User: The target is a type III secretion protein from Stenotrophomonas.

Target sequence: MVHDAMRIAYAPAAYYRPWQALYANANHEQQRWLNGALIRQRRLPMPTSLAPPPELLPRRLIGLWPRLPQVASLMAAARLRDWLPSQRGCAALPPTLHAFMRAGHASQPASVVPAHTDADLADTLLLWGGAEVQALAPQLPSWLSARLSLPFASAPADPARPPTGERADLDLFWTAVTYVEKLS

Starting minibinder: MIKNLTDEELKKIIKEKLKEFEEEARKRGFDAKKPIKRFWKFLGQLKKNGFSESILLAVLEAFIEEKMEK

Advisor: Every structure and binding effect here is a computed prediction, not a measurement.

User: The first candidate changes the binder's leucine 46 to tryptophan, glutamate 61 to aspartate and lysine 67 to glutamine. The originals contact the target's Leu22, Arg40 and Glu29, respectively. What happens?

Advisor: It ranks far lower than the starting design, which stays the baseline. Trp46 still meets target Leu22 and Asp61 forms a salt bridge with Arg40, but Gln67 loses the bridge to Glu29. No single edit can be blamed.

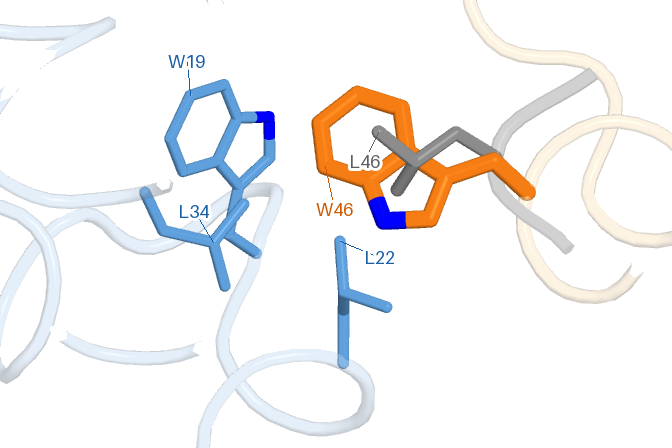
Leucine 46 to tryptophan near Trp19, Leu22 and Leu34, with the old side chain gray, the new orange and target residues blue. Only one of the repeated predictions is pictured each time, with dashes for its possible hydrogen bonds; the description keeps to bonds found in a majority of the models.

User: What about phenylalanine 39 to leucine? In the binder's second helix, it rests against target Trp33.

Advisor: Computed binding goes up, making this the baseline. Leu39 keeps that contact, so a smaller hydrophobic side chain may simply fit better beside the indole ring.

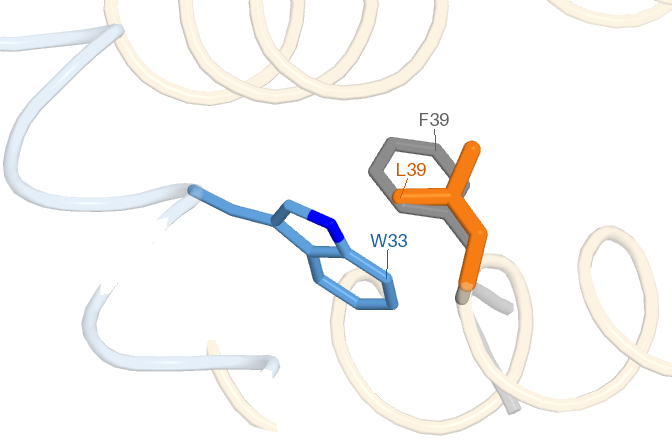
Phenylalanine 39 to leucine beside target Trp33.

User: And glutamate 61 to leucine, where the third helix lies against target Arg40?

Advisor: The rank holds about level, and the edit is dropped. Leucine also touches Arg40, suggesting this contact needs no negative charge.

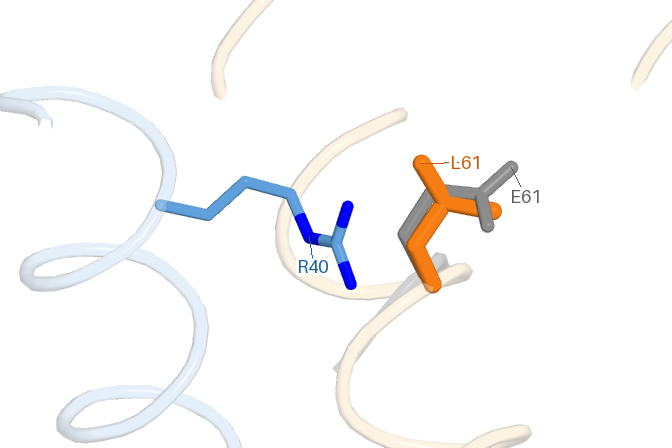
Glutamate 61 to leucine beside target Arg40.

User: Next are leucine 46 to aspartate, glutamate 66 to aspartate and lysine 67 to leucine. Leu46 touches target Leu22, Glu66 bonds with Arg32 and Trp33, and Lys67 pairs with Glu29.

Advisor: This ranks far lower, with no reliable placement on the target. Putting a charge against hydrophobic Leu22 is a plausible cause, though the edits are not separated.

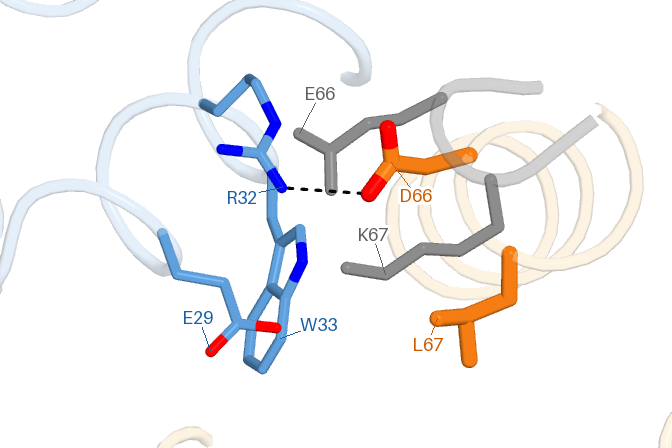
Glutamate 66 to aspartate and lysine 67 to leucine near target Glu29, Arg32 and Trp33.

User: How about phenylalanine 51 to tryptophan, isoleucine 55 to valine and lysine 67 to proline? Loop residue Phe51 covers target Trp19 and Leu22, Ile55 touches Trp19, and Lys67 bridges to Glu29.

Advisor: Computed binding hardly moves, so the baseline stands. Trp51 and Val55 keep those hydrophobic contacts, while Pro67 has no lasting partner. The lysine's bridge may be dispensable.

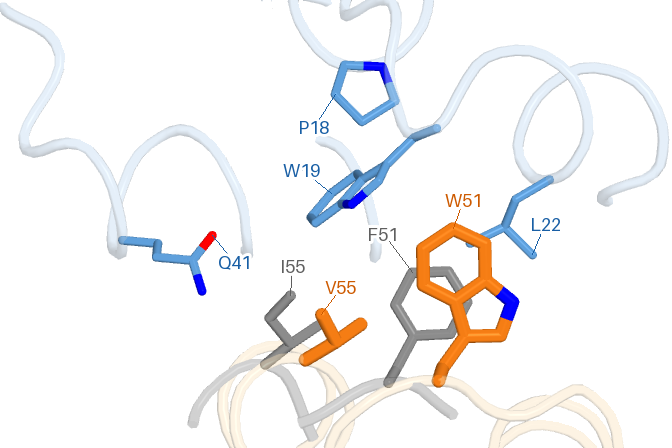
Phenylalanine 51 to tryptophan and isoleucine 55 to valine near target Trp19 and Leu22.

User: Take arginine 38 to asparagine, leucine 39 to phenylalanine and glutamate 61 to aspartate. These currently meet target Glu29, Trp33 and Arg40, respectively.

Advisor: Computed binding goes down sharply. Asn38 loses the salt bridge, Asp61 only grazes Arg40, and Phe39, still against Trp33, undoes the earlier gain. All three could contribute.

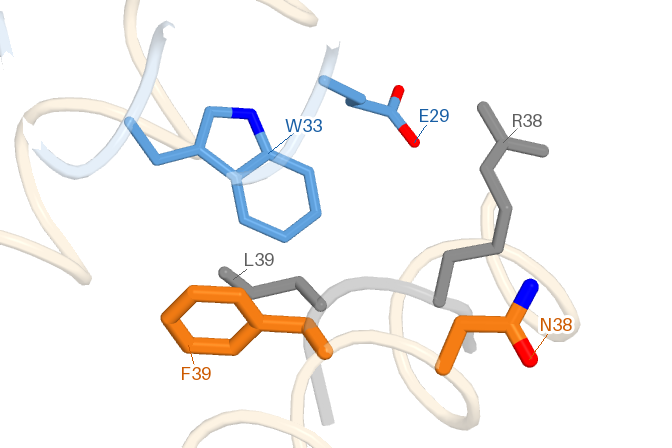
Arginine 38 to asparagine and leucine 39 to phenylalanine near target Glu29 and Trp33.

User: What does alanine 58 to methionine do? The alanine sits against target Ala37.

Advisor: It ranks lower. Methionine reaches target Arg40 as well as Ala37, so the contacts don't explain the loss.

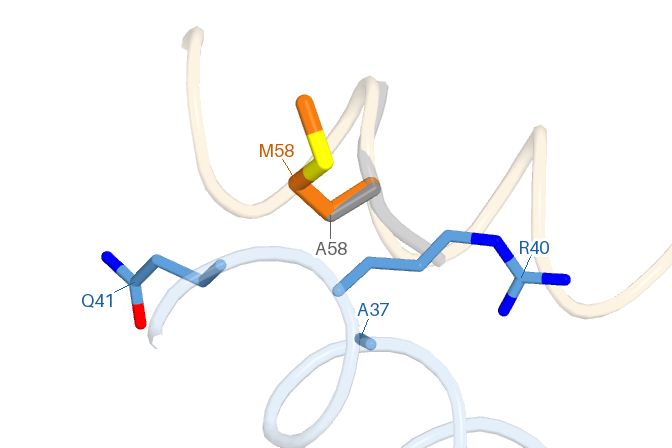
Alanine 58 to methionine near target Ala37, Arg40 and Gln41.

User: Consider alanine 62 to methionine, phenylalanine 63 to histidine and glutamate 65 to arginine. Ala62 touches target Trp33 and Gly36, Phe63 touches Trp33, and Glu65 pairs with Arg40.

Advisor: The rank falls steeply, and the binder's position becomes uncertain. Methionine may crowd the target helix, histidine is more polar, and arginine could repel Arg40.

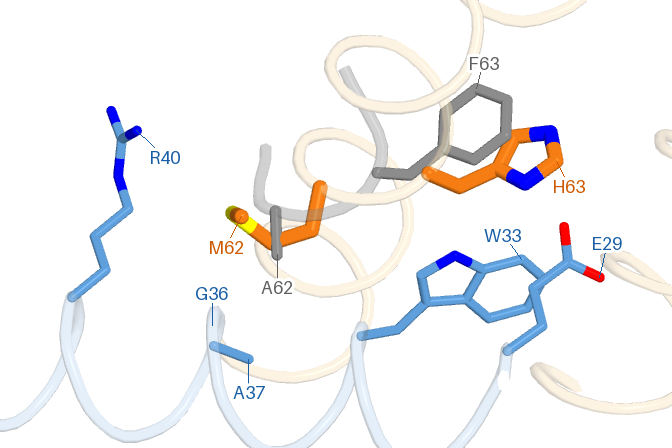
Alanine 62 to methionine and phenylalanine 63 to histidine near target Trp33 and Gly36.

User: What about alanine 58 to tyrosine, glutamate 66 to aspartate and lysine 70 to glutamine? Ala58 touches target Ala37, Glu66 bonds with Arg32 and Trp33, and terminal Lys70 has no consistent partner.

Advisor: This ranks higher, and all three edits enter the baseline. Tyr58 spans target Ala37, Arg40 and Gln41. Asp66 keeps the salt bridge and hydrogen bond while nestling against both partners, and Gln70 brushes Arg32. Broader packing may help, but the credit can't be assigned to one edit.

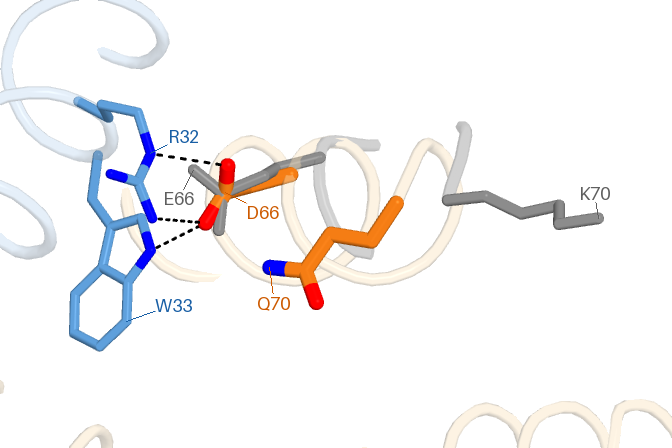
Glutamate 66 to aspartate and lysine 70 to glutamine near target Arg32 and Trp33.

User: And phenylalanine 42 to tyrosine? That ring lies against target Gln30, Trp33 and Leu34.

Advisor: Computed binding is essentially unchanged, and Phe42 stays. Tyrosine has the same partners, so its hydroxyl seems tolerated without adding anything.

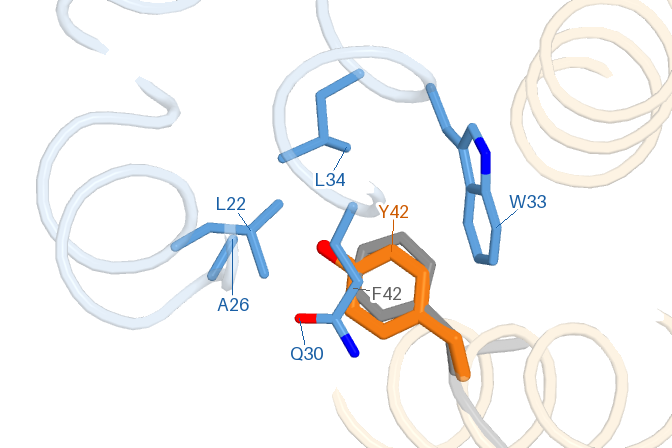
Phenylalanine 42 to tyrosine near target Gln30, Trp33 and Leu34.

User: Now isoleucine 55 to tyrosine, valine 59 to tyrosine and glutamate 65 to aspartate. Ile55 contacts target Trp19 and Gln41, Val59 skims Trp33 and Ala37, and Glu65 bridges to Arg40.

Advisor: The candidate ranks much lower. The binder shifts, with both tyrosines meeting target Trp33 while Leu39 and Phe42 leave it. The salt bridges from binder positions 38 and 65 vanish. The added rings may be too bulky for the original arrangement.

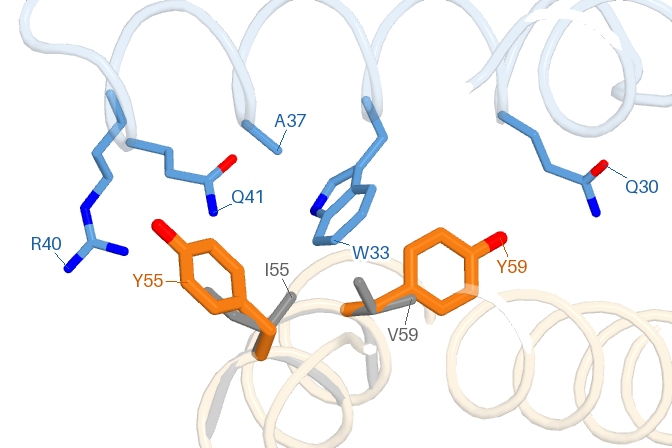
Isoleucine 55 to tyrosine and valine 59 to tyrosine near target Trp33 and Ala37, with the old binder laid onto the new pose.

User: What follows from phenylalanine 51 to leucine, phenylalanine 63 to glutamate and glutamate 65 to valine? Phe51 covers target Trp19 and Leu22, Phe63 meets Trp33, and Glu65 pairs with Arg40.

Advisor: Computed binding drops a long way, and no dependable complex emerges. Removing two aromatic rings and a salt bridge together probably costs too much.

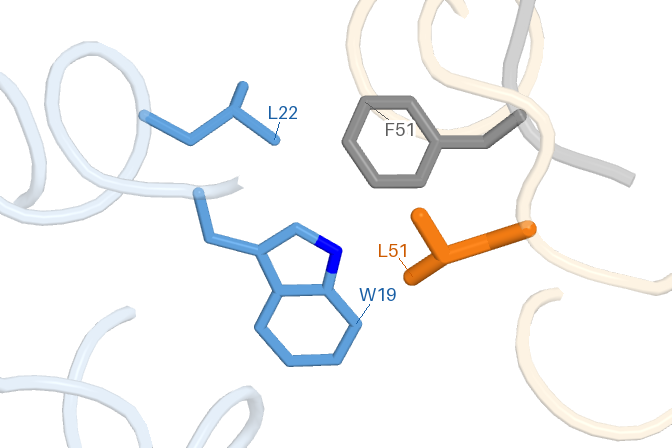
Phenylalanine 51 to leucine near target Trp19 and Leu22.

User: How about phenylalanine 42 to leucine, tyrosine 58 to glutamate and glutamate 61 to asparagine? Phe42 touches target Gln30, Trp33 and Leu34; Tyr58 touches Ala37, Arg40 and Gln41; Glu61 touches Arg40.

Advisor: It ranks far lower. Leu42 adds target Leu22 and Glu58 gains a salt bridge to Arg40, but Asn61 scarcely reaches Arg40 and binder Phe51 leaves Leu22. The new contacts may not make up for two lost rings.

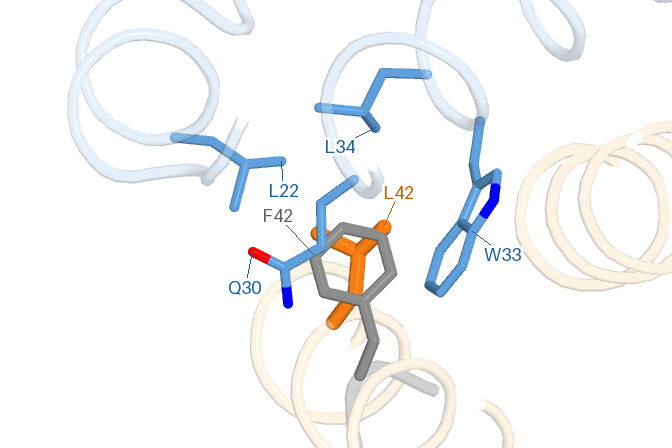
Phenylalanine 42 to leucine near target Leu22, Gln30, Trp33 and Leu34.

User: And lysine 67 to valine alone? The lysine pairs with target Glu29 but also sits near positive Arg32.

Advisor: The rank is about the same, so Lys67 remains. Valine makes no stable target contact. Perhaps the lysine's attraction and repulsion roughly cancel.

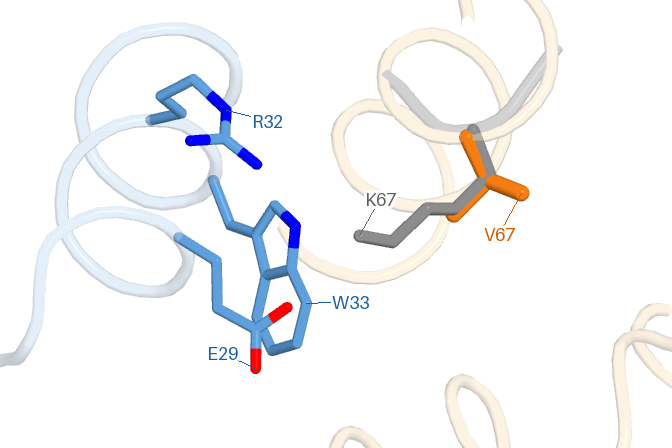
Lysine 67 to valine near target Glu29, Arg32 and Trp33.

User: What about phenylalanine 63 to lysine, replacing a ring that rests on target Trp33?

Advisor: Computed binding goes down heavily, leaving no trustworthy pose. A flexible, charged side chain probably cannot replace that hydrophobic packing.

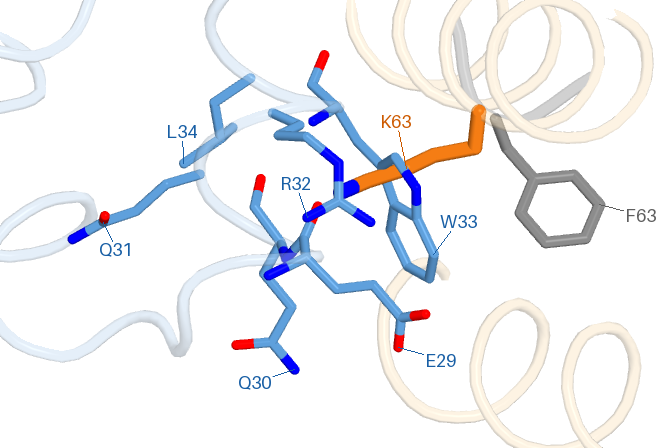
Phenylalanine 63 to lysine near target Glu29 and Trp33, with the variant laid onto the earlier design's pose.

User: And tyrosine 58 to lysine, across from target Ala37, Arg40 and Gln41?

Advisor: It ranks about level, and Tyr58 is retained. Lysine touches the same residues, and binder Ser54 gains a hydrogen bond to Gln41. A ring seems optional here, yet methionine's earlier loss suggests length alone is not enough.

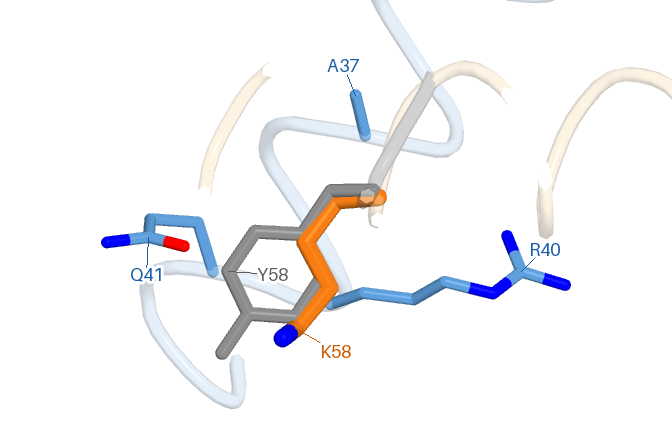
Tyrosine 58 to lysine near target Ala37, Arg40 and Gln41.

User: Take valine 59 to glutamate, alanine 62 to methionine and phenylalanine 63 to alanine. Val59 skims target Trp33 and Ala37, Ala62 meets Trp33 and Gly36, and Phe63 meets Trp33.

Advisor: This ranks far lower, without a credible binding position. Added charge, crowding and a missing ring could each disturb the packing around target Trp33.

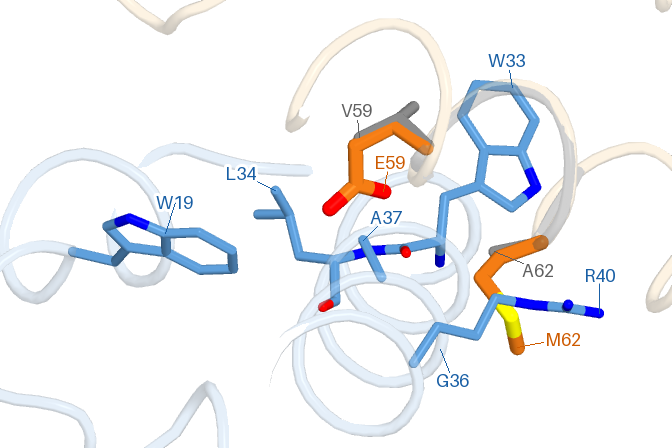
Valine 59 to glutamate and alanine 62 to methionine near target Trp33, Gly36 and Ala37, with the variant laid onto the earlier design's pose.

User: What does phenylalanine 63 to tyrosine do at that same contact with target Trp33?

Advisor: Computed binding falls sharply, and the pose is unresolved. The ring remains, so the site may lack room or a polar partner for the hydroxyl.

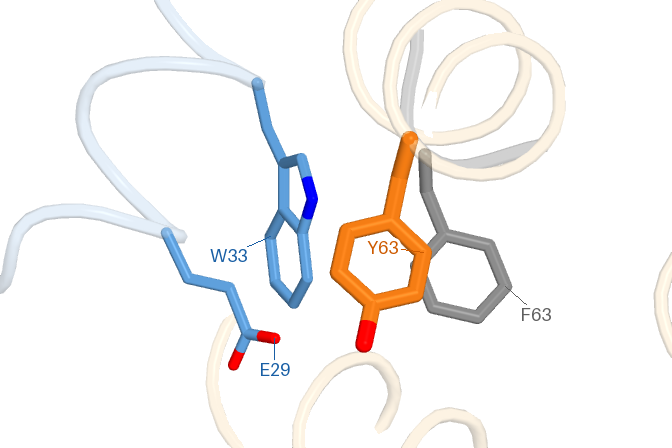
Phenylalanine 63 to tyrosine near target Glu29 and Trp33, with the variant laid onto the earlier design's pose.

User: Which design comes out best, and what does this target want?

Advisor: The best carries phenylalanine 39 to leucine, alanine 58 to tyrosine, glutamate 66 to aspartate and lysine 70 to glutamine. It ranks higher than the start, with a confidently predicted interface.

Final sequence: MIKNLTDEELKKIIKEKLKEFEEEARKRGFDAKKPIKRLWKFLGQLKKNGFSESILLYVLEAFIEDKMEQ

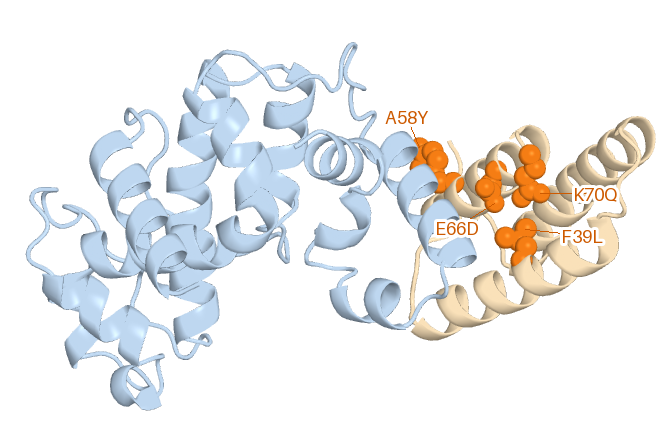
The final complex, with the target pale blue, the binder pale orange and side chains that differ from the start as orange spheres.

The predictions favor hydrophobic packing around target Trp33: leucine at binder position 39, phenylalanine or tyrosine at 42, and specifically phenylalanine at 63. Hydrophobic side chains at binder positions 46, 51 and 55 cover target Trp19 and Leu22, while tyrosine or lysine at 58 spans Ala37, Arg40 and Gln41.

At the edges, the best design pairs binder Arg38, Glu65 and Asp66 with target Glu29, Arg40 and Arg32, respectively, though none is tested alone. The charges at binder positions 61 and 67 appear optional.

The predictions argue against lysine or tyrosine at binder position 63 and methionine at 58. Less certainly, since the evidence comes from combined edits, they disfavor charge at 46, shorter polar side chains at 61, and added bulk at 55, 59 and 62.